Substitutions in a minibinder against a HigA family antidote protein

The target was the HigA family addiction module antidote protein from an unclassified Methylobacterium.

Target sequence: MPIMSYRLQNPGHPGGYVLRNVIEPRDLTVMDAASLLDVPRQALFDFLNEKVPLTAELAFRIETVFGIEMETLMDMQTQFDIAEARKQFQPLRTELAAKARAPMPGSAQQPADIPMRTVVRRSSALA

Starting minibinder sequence: SKEKEEYKKILKDLRKKYDKLLKEGDEDEEKFKKVLDEQEEMIKKINEINQDDLISDMFWLVKNYQKKIQKKLDEIKKKKKQ

Here is the predicted structure of the unmutated complex.
């Protein structure tokens, strides 16, 4: 059975997910959760309030203590980072595309003629 | 809001359902394959809805349990090859 990869159009920060779906359902305070995870209370608070990104170490600790797959948490952070980067660099897209189409002055610029294997790509894009 | 409380209940019920499945020690491959198929269809439907935090949370909860259930299925298959 293939596992299809889906991307959210407006992904949220993993900190909010953990707060709403890991900590709050267990009736934990941030202090209790920080103690269980063996991290400074302020560090966890900053993550849950979406002030700082998820680190791999924190993802590992959350998986170990609460059972949420580390891969899922890291995927959330990745999708969030991609979405933020696309918003931040949207104006650059047009500029780079124009440069890619312009002839290079004083030189013939071709990608090297590298034999390319025909690769059948199976991708599912969610729209 | 009332809609948010309904989604929170759905999330809680899904977590209970998947946790129970994973805890029971059942080694029926077809049972796990069926749940994986249901999760995939749920993810497709979730992805068609206007996204807010709770819909996004449902997507990630189901994705997380899909990974756990797939790992369990792989363990069952490996056991039968030994």
């Amino acid at each position: 059975m293939p596992i299809m990869s889906y991307r959210l159009q407006n992904p949220g920060h993993p900190g909010g997910y953990v707060l709403r779906n890991v900590i709050e359902p267990r009736d934990l305070t941030v202090m209790d959760a920080a103690s269980l995870l063996d991290v400074p209370r302020q560090a966890l608070f900053d993550f849950l309030n979406e002030k700082v990104p998820l680190t791999a170490e924190l993802a590992f600790r959350i998986e170990t203590v609460f059972g949420i797959e580390m891969e899922t948490l890291m995927d959330m952070q990745t999708q969030f980072d991609i979405a933020e980067a696309r918003k931040q660099f949207q104006p650059l897209r047009t500029e780079l595309a124009a440069k890619a189409r312009a002839p290079m002055p004083g030189s013939a610029q071709q990608p090297a003629d590298i034999p390319m294997r025909t690769v059948v790509r199976r991708s599912s894009a969610l729209a | 809001s009332k809609e948010k409380e309904e989604y929170k209940k759905i999330l809680k019920d899904l977590r209970k359902k998947y946790d129970k499945l994973l805890k029971e020690g059942d080694e029926d491959e077809e049972k796990f394959k069926k749940v994986l198929d249901e999760q995939e269809e749920m993810i497709k439907k979730i992805n068609e809805i206007n996204q807010d935090d709770l819909i996004s949370d449902m997507f990630w909860l189901v994705k997380n349990y899909q990974k756990k259930i797939q790992k369990k299925l792989d363990e069952i298959k490996k056991k039968k090859k030994q």

Every structure and binding outcome described here was computed rather than measured in an experiment.

Trial 1 applied Ser56Phe/Lys71Tyr to the starting design, the initial parent sequence, and ranked far worse. Both positions lay in the binder's third helix, where Ser56 had grazed target Leu8 and Gly12, and Lys71 had formed a salt bridge with target Glu69. The variant could not be placed reliably on the target, so its contacts were unknown. Crowding by the phenyl ring and loss of the charge pair were both plausible causes.

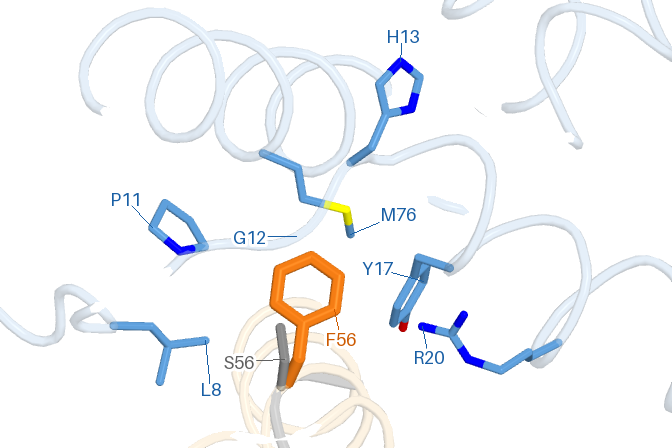
Binder Ser56Phe, with the old side chain in gray, the new one in orange, and target residues including Leu8, Pro11 and Gly12 in blue. Each close-up shows one of several predicted models, with close polar atoms joined by dashes; the text goes by what most predictions agree on, which may be fewer bonds.

In trial 2, Trp60Arg/Lys71Met made predicted binding weaker. From the third helix, binder Trp60 had rested against target Leu8, Tyr17, Thr72, Asp75, Met76 and Gln79. No dependable arrangement emerged for the variant. A flexible, charged arginine was probably a poor substitute for a broad aromatic ring, but methionine also removed the charge that had paired with target Glu69.

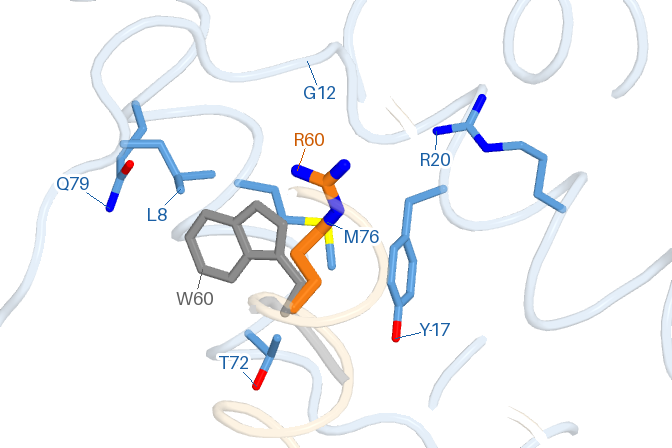
Binder Trp60Arg, laid onto the earlier design's pose, with target Leu8, Tyr17, Thr72, Met76 and Gln79.

Trial 3, Phe59Tyr/Lys63Ile, ranked about the same as the parent sequence and was not kept. In the third helix, Phe59 had touched target Tyr6 and Leu8, whereas tyrosine retained only Leu8. Binder Lys63 had skimmed target Ile3, Met4 and Thr72, and isoleucine just reached Thr72. Elsewhere, binder Asp53 lost its salt bridge to target Arg20, and binder Lys67 drew away from target Glu69 and Glu71. The contacts did not explain why these losses were tolerated.

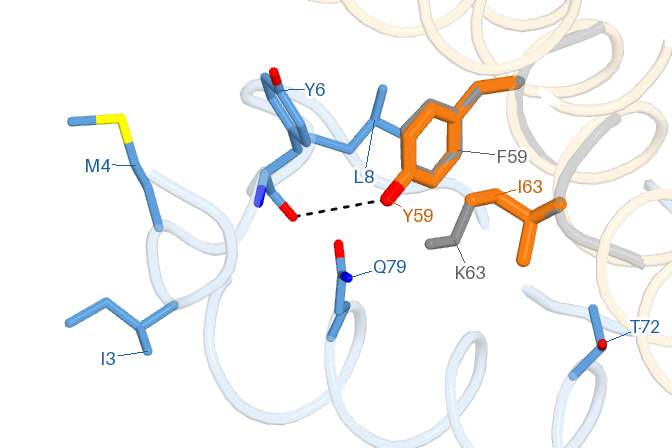
Binder Phe59Tyr/Lys63Ile, with target Ile3, Met4, Tyr6, Leu8 and Thr72.

With Asn64Thr in trial 4, the modelled interaction got weaker. Binder Asn64, also in the third helix, had nestled against target Ile68, Glu69 and Thr72, hydrogen bonding to the Glu69 backbone and to Thr72. The variant's placement was uncertain. Threonine, being shorter and branched close to the backbone, may have been unable to reach the same partners.

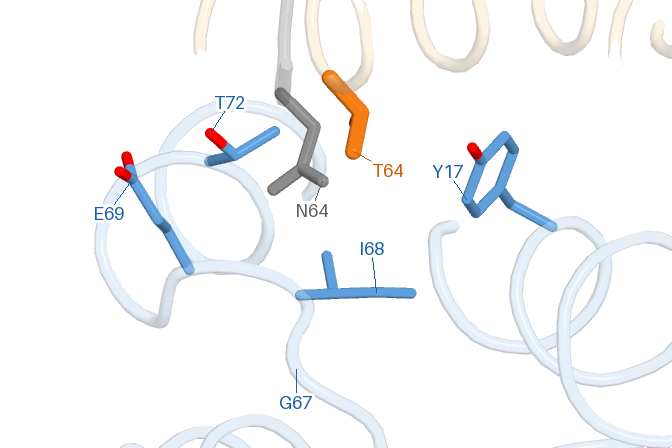
Binder Asn64Thr, with target Ile68, Glu69 and Thr72.

The Asp57Ser variant of trial 5 was expected to be a weaker binder. Asp57, early in the third helix, had lain against target Tyr17 and Asn21, with a hydrogen bond to Asn21 and a salt bridge to Arg20. No trustworthy contacts were available for serine, but a short, neutral side chain could not have preserved that charge pair.

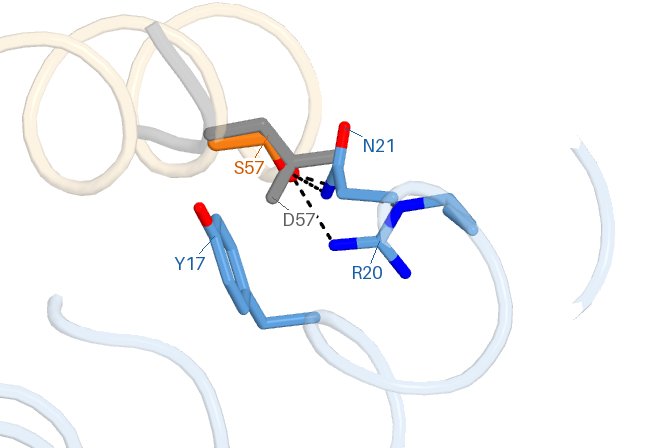
Binder Asp57Ser, with target Tyr17, Arg20 and Asn21.

Trial 6 introduced Glu40Lys/Lys68Arg and ranked worse. Glu40, in the binder's second helix, had leaned on target Tyr6 and hydrogen bonded to it. Lys68, in the third, had bonded to the backbone of target Gly67 and touched Glu69. With the new complex poorly defined, either the charge reversal or the bulkier tip of arginine could have been responsible.

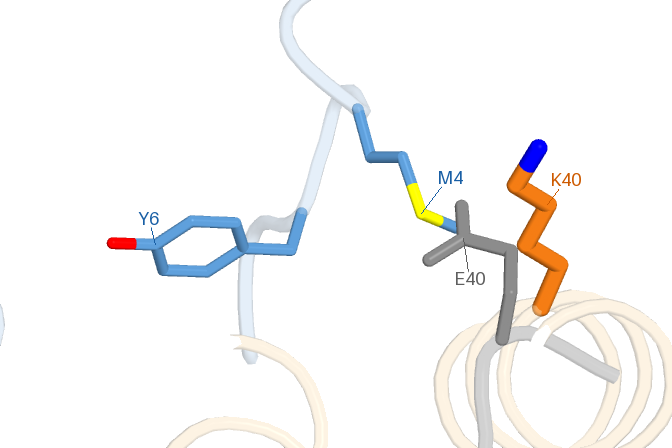
Binder Glu40Lys, with target Met4 and Tyr6.

For Gln51Ile/Lys71Tyr in trial 7, predicted binding was far weaker. Gln51, in the loop before the binder's third helix, had contacted target Leu8, and the variant had no reliable bound position. Each replacement of binder Lys71 had now accompanied a decline, suggesting that its salt bridge to target Glu69 mattered, although it was never changed alone.

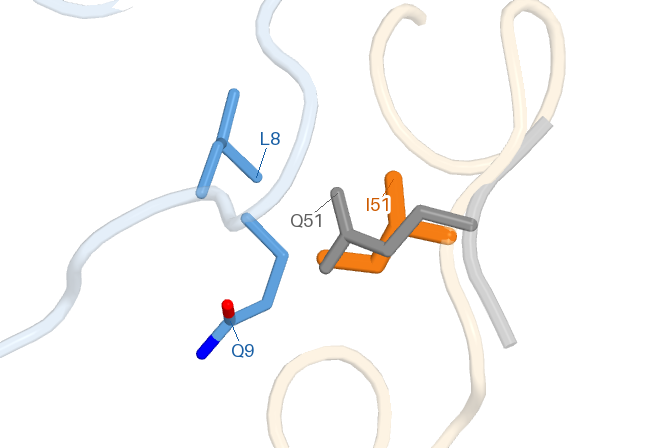
Binder Gln51Ile, with target Leu8 and Gln9.

Asp57Gly/Phe59Leu, in trial 8, ranked far worse. Glycine removed the side chain that had engaged target Tyr17, Arg20 and Asn21, while leucine replaced the ring beside target Tyr6 and Leu8. How the variant sat on the target was unclear. Both changes may have cost contacts, and the flexibility of glycine may also have loosened the helix.

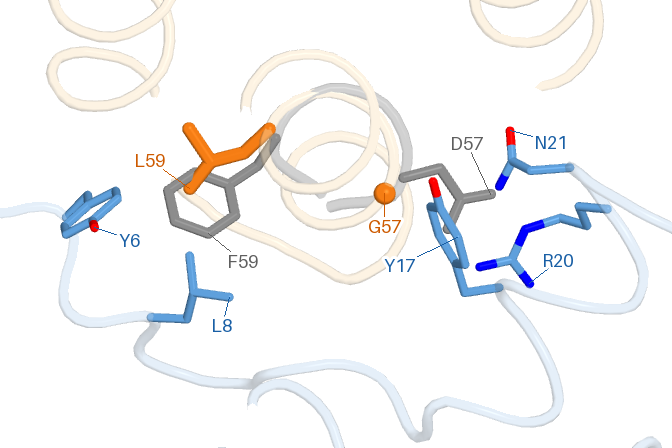
Binder Asp57Gly/Phe59Leu, with target Tyr6, Leu8, Tyr17, Arg20 and Asn21.

In trial 9, Ser56Gln made the modelled interaction far stronger. Where serine had only brushed target Leu8 and Gly12, glutamine settled against Leu8 and Pro11 and hydrogen bonded to the backbone of Asn10 and Gly12. Loops often leave backbone groups available for bonding, and glutamine apparently had the length to reach them, with an amide able both to donate and to accept. Binder Trp60 lost its contact with target Thr72. This variant became the parent sequence.

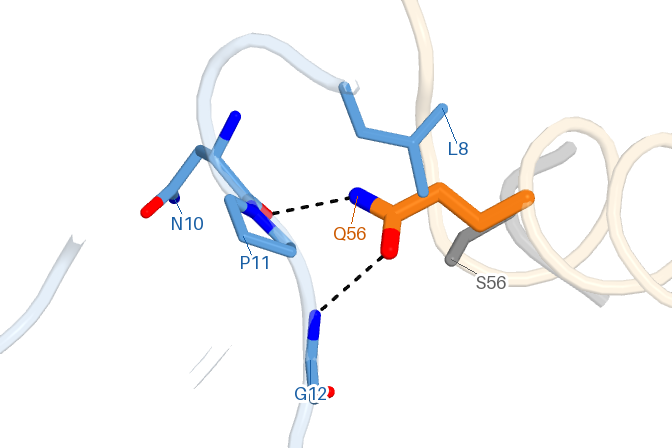
Binder Ser56Gln, with target Leu8, Asn10, Pro11 and Gly12.

Trial 10, Asp57Pro, was expected to give a far weaker binder than the new parent sequence. Proline stayed against target Tyr17 and Asn21 but made neither the Arg20 salt bridge nor the Asn21 hydrogen bond. Binder Trp60 regained target Thr72, while binder Lys67 lost its salt bridge to target Asp75. The missing polar interactions probably mattered, perhaps compounded by the strain proline can put on a helix.

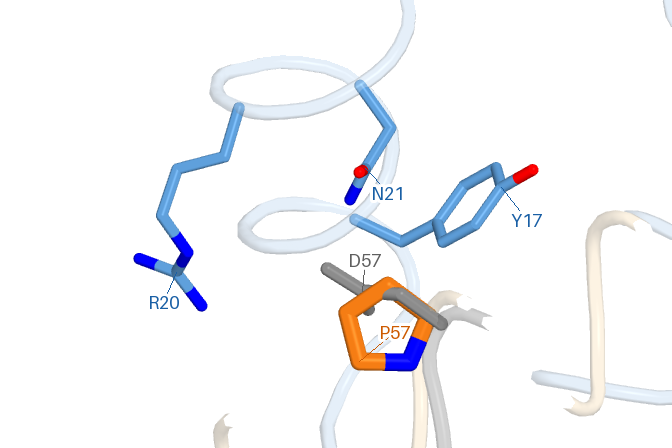
Binder Asp57Pro, with target Tyr17, Arg20 and Asn21.

Gln56Lys ranked far worse in trial 11. Lysine lay along target Leu8 and Asn10 and still bonded to the Asn10 backbone, but the Pro11 contact and the Gly12 hydrogen bond were gone. Renewed contact between binder Trp60 and target Thr72 did not compensate. Length alone seemed insufficient here, plausibly because a lysine side chain can donate hydrogen bonds but cannot accept them.

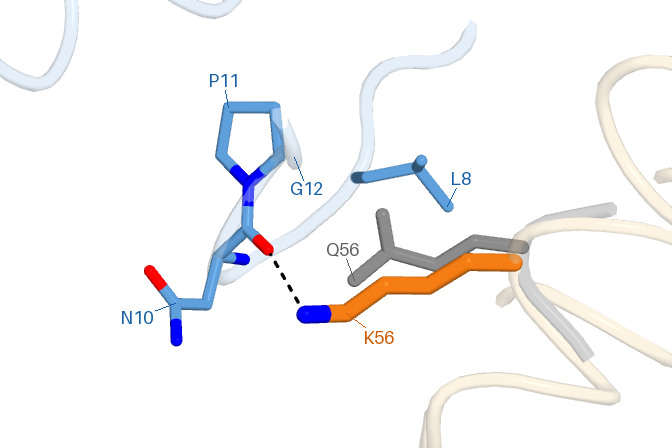
Binder Gln56Lys, with target Leu8, Asn10, Pro11 and Gly12.

With Asn64Asp in trial 12, predicted binding was stronger, and the substitution joined the parent sequence. Aspartate kept the contacts with target Ile68, Glu69 and Thr72, including the hydrogen bonds, while binder Lys67 lost touch with target Thr72. Unlike threonine, aspartate closely matched the shape of asparagine, which probably preserved the fit. The contacts did not account for the improvement itself.

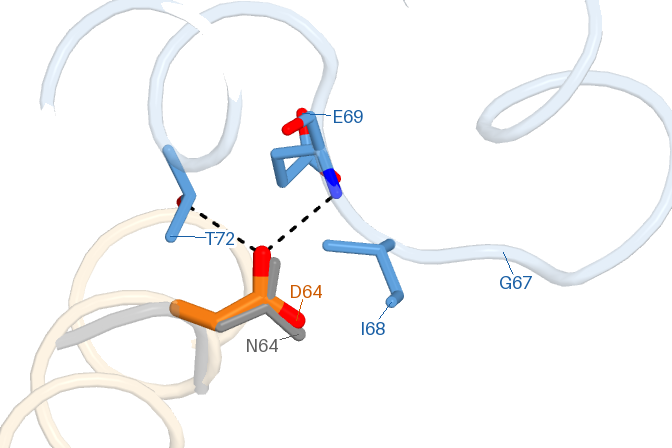
Binder Asn64Asp, with target Gly67, Ile68, Glu69 and Thr72.

Trial 13 combined Leu11Lys/Lys67Tyr and ranked better. In the binder's first helix, Leu11 had scarcely reached target Asn21, whereas lysine hydrogen bonded to it. In the third helix, Tyr67 replaced the salt bridge to target Asp75 with a hydrogen bond, stayed against Glu69 and Glu71, and added Ile3 and Thr72. Its ring may have covered this surface more fully while still offering a polar tip. Salt bridges also appeared from binder Lys68 to target Glu69 and from binder Lys71 to target Glu71. The trial could not separate the two substitutions, and both were carried forward.

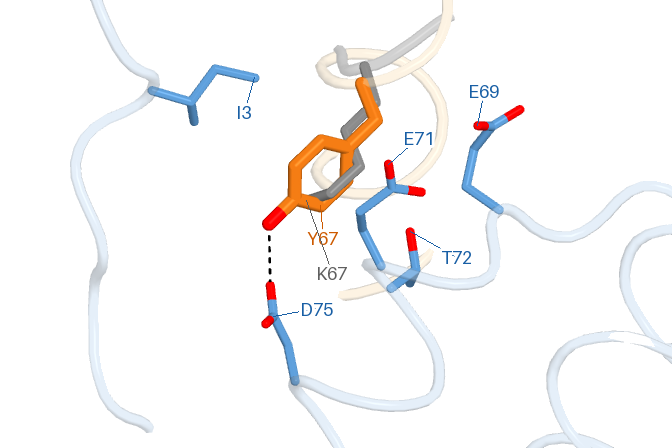
Binder Lys67Tyr, with target Ile3, Glu69, Glu71, Thr72 and Asp75.

After Trp60Phe/Lys63Leu in trial 14, the modelled interaction got weaker. Phenylalanine retained target Leu8, Tyr17 and Met76 and picked up Thr72, but no longer reached Asp75 or Gln79. Binder Lys63 had by then been hydrogen bonding to the backbone of target Met4, whereas leucine made only glancing contact with target Thr72 and Asp75. The smaller ring, the lost bond or both could have caused the decline.

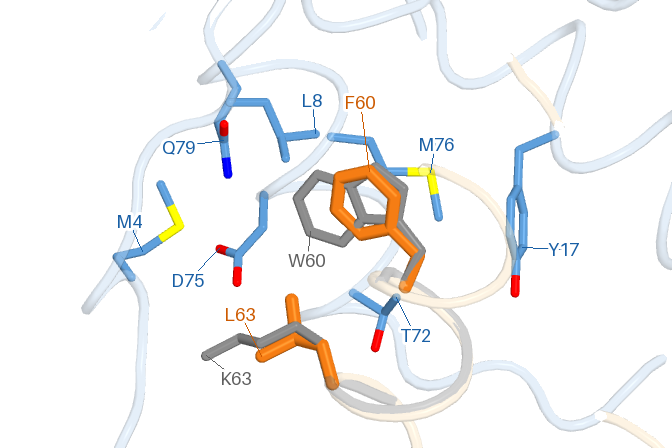
Binder Trp60Phe/Lys63Leu, with target Met4, Leu8, Tyr17, Thr72, Asp75, Met76 and Gln79.

The Asn47Ser/Asp53Glu variant of trial 15 was expected to be a stronger binder and became the parent sequence. Ser47, in the second helix, touched target Tyr6 as asparagine had. Glu53, near the start of the third, kept the contact and salt bridge with target Arg20. The backbone of binder loop residue Ile49 gained a hydrogen bond to target Gln9, while binder Glu40 lost its bond to target Tyr6. A small shift in fit may have helped, but neither substitution could be credited alone.

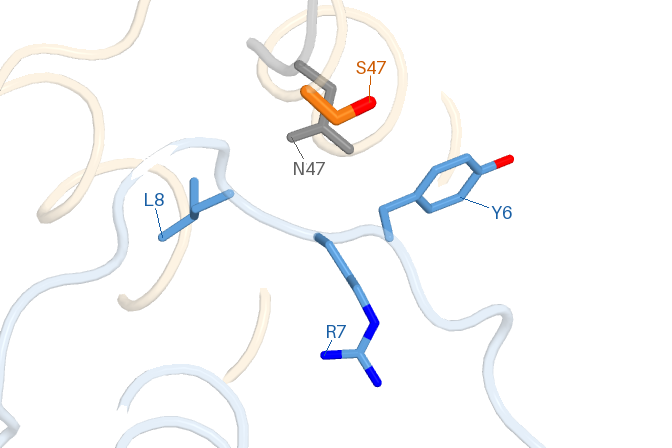
Binder Asn47Ser, with target Tyr6, Arg7 and Leu8.

In trial 16, Asp57Leu/Lys68Glu gave weaker predicted binding. Leucine touched target Tyr17 and Asn21 without the Arg20 salt bridge or the Asn21 hydrogen bond. Binder Glu68 lost the bond to the target Gly67 backbone and put a negative charge beside target Glu69, where lysine had formed a salt bridge. Binder Lys11 also lost its bond to target Asn21, and binder Phe59 its contact with target Tyr6. Poorer charge matching at either substituted position was a likely cause.

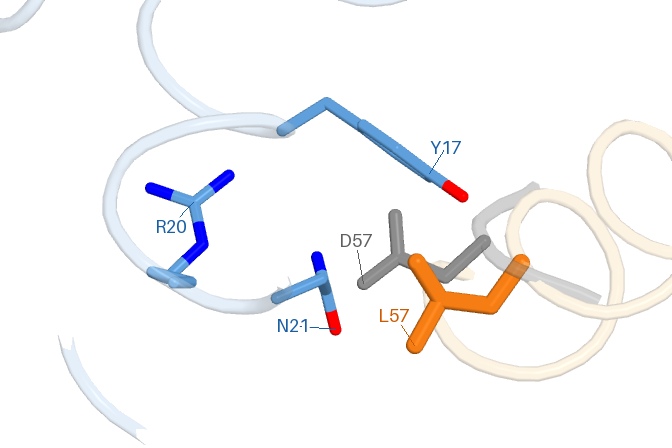
Binder Asp57Leu, with target Tyr17, Arg20 and Asn21.

Lys11Gly, in trial 17, left the modelled interaction essentially unchanged, and the parent sequence stayed as it was. Glycine gave up the hydrogen bond to target Asn21 and made no consistent contact of its own. That bond therefore seemed dispensable, which pointed indirectly to Lys67Tyr as the more useful substitution in trial 13.

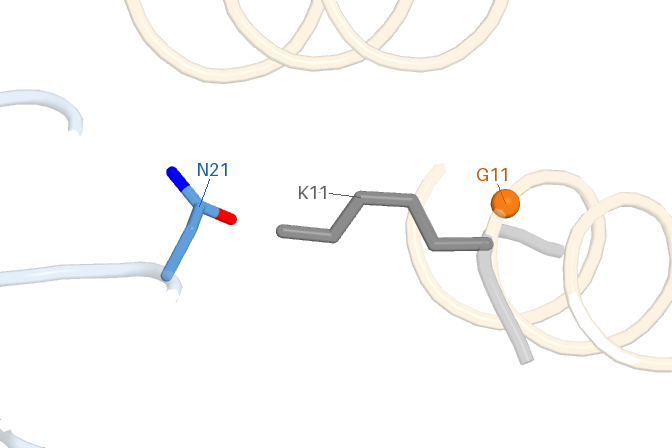
Binder Lys11Gly, with target Asn21.

The best design overall was the one from trial 15. It carried Leu11Lys/Asn47Ser/Asp53Glu/Ser56Gln/Asn64Asp/Lys67Tyr, ranked far better than the starting design and had a confidently predicted interface.

Final minibinder sequence: SKEKEEYKKIKKDLRKKYDKLLKEGDEDEEKFKKVLDEQEEMIKKISEINQDELIQDMFWLVKDYQYKIQKKLDEIKKKKKQ

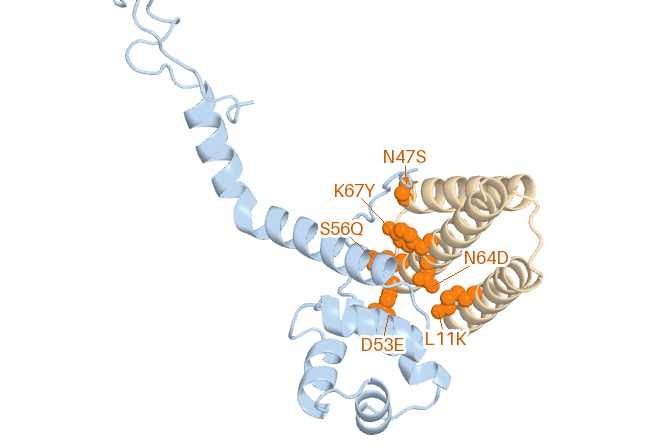
The whole final complex, with the target in pale blue, the binder in pale orange and the side chains that differ from the start as orange spheres.

The predictions favored a binder whose third helix carried most of the interface. The clearest preferences were glutamine at position 56, bonding to the backbone of target Asn10 and Gly12, aspartate at 57, facing target Arg20 and Asn21, and aspartate at 64, bonding to the target Glu69 backbone and Thr72. Paired substitutions gave less direct support for tryptophan at 60 over target Leu8, Tyr17 and Met76, tyrosine at 67 beside target Asp75, and lysines at 68 and 71 near the acidic target residues Glu69 and Glu71. The best design also kept an acid at 53 opposite target Arg20, and surrounded target Tyr6 with binder Glu40, Ile43, Lys44, Ser47 and Phe59. The side chain at binder position 11 appeared to matter little.

The changes to avoid, by these predictions, were lysine at 56, threonine at 64 and the neutral replacements tried at 57. Phenylalanine at 56, replacing the tryptophan at 60, and removing the positive charge at 68 or 71 also looked unfavorable, though each was seen only alongside another substitution.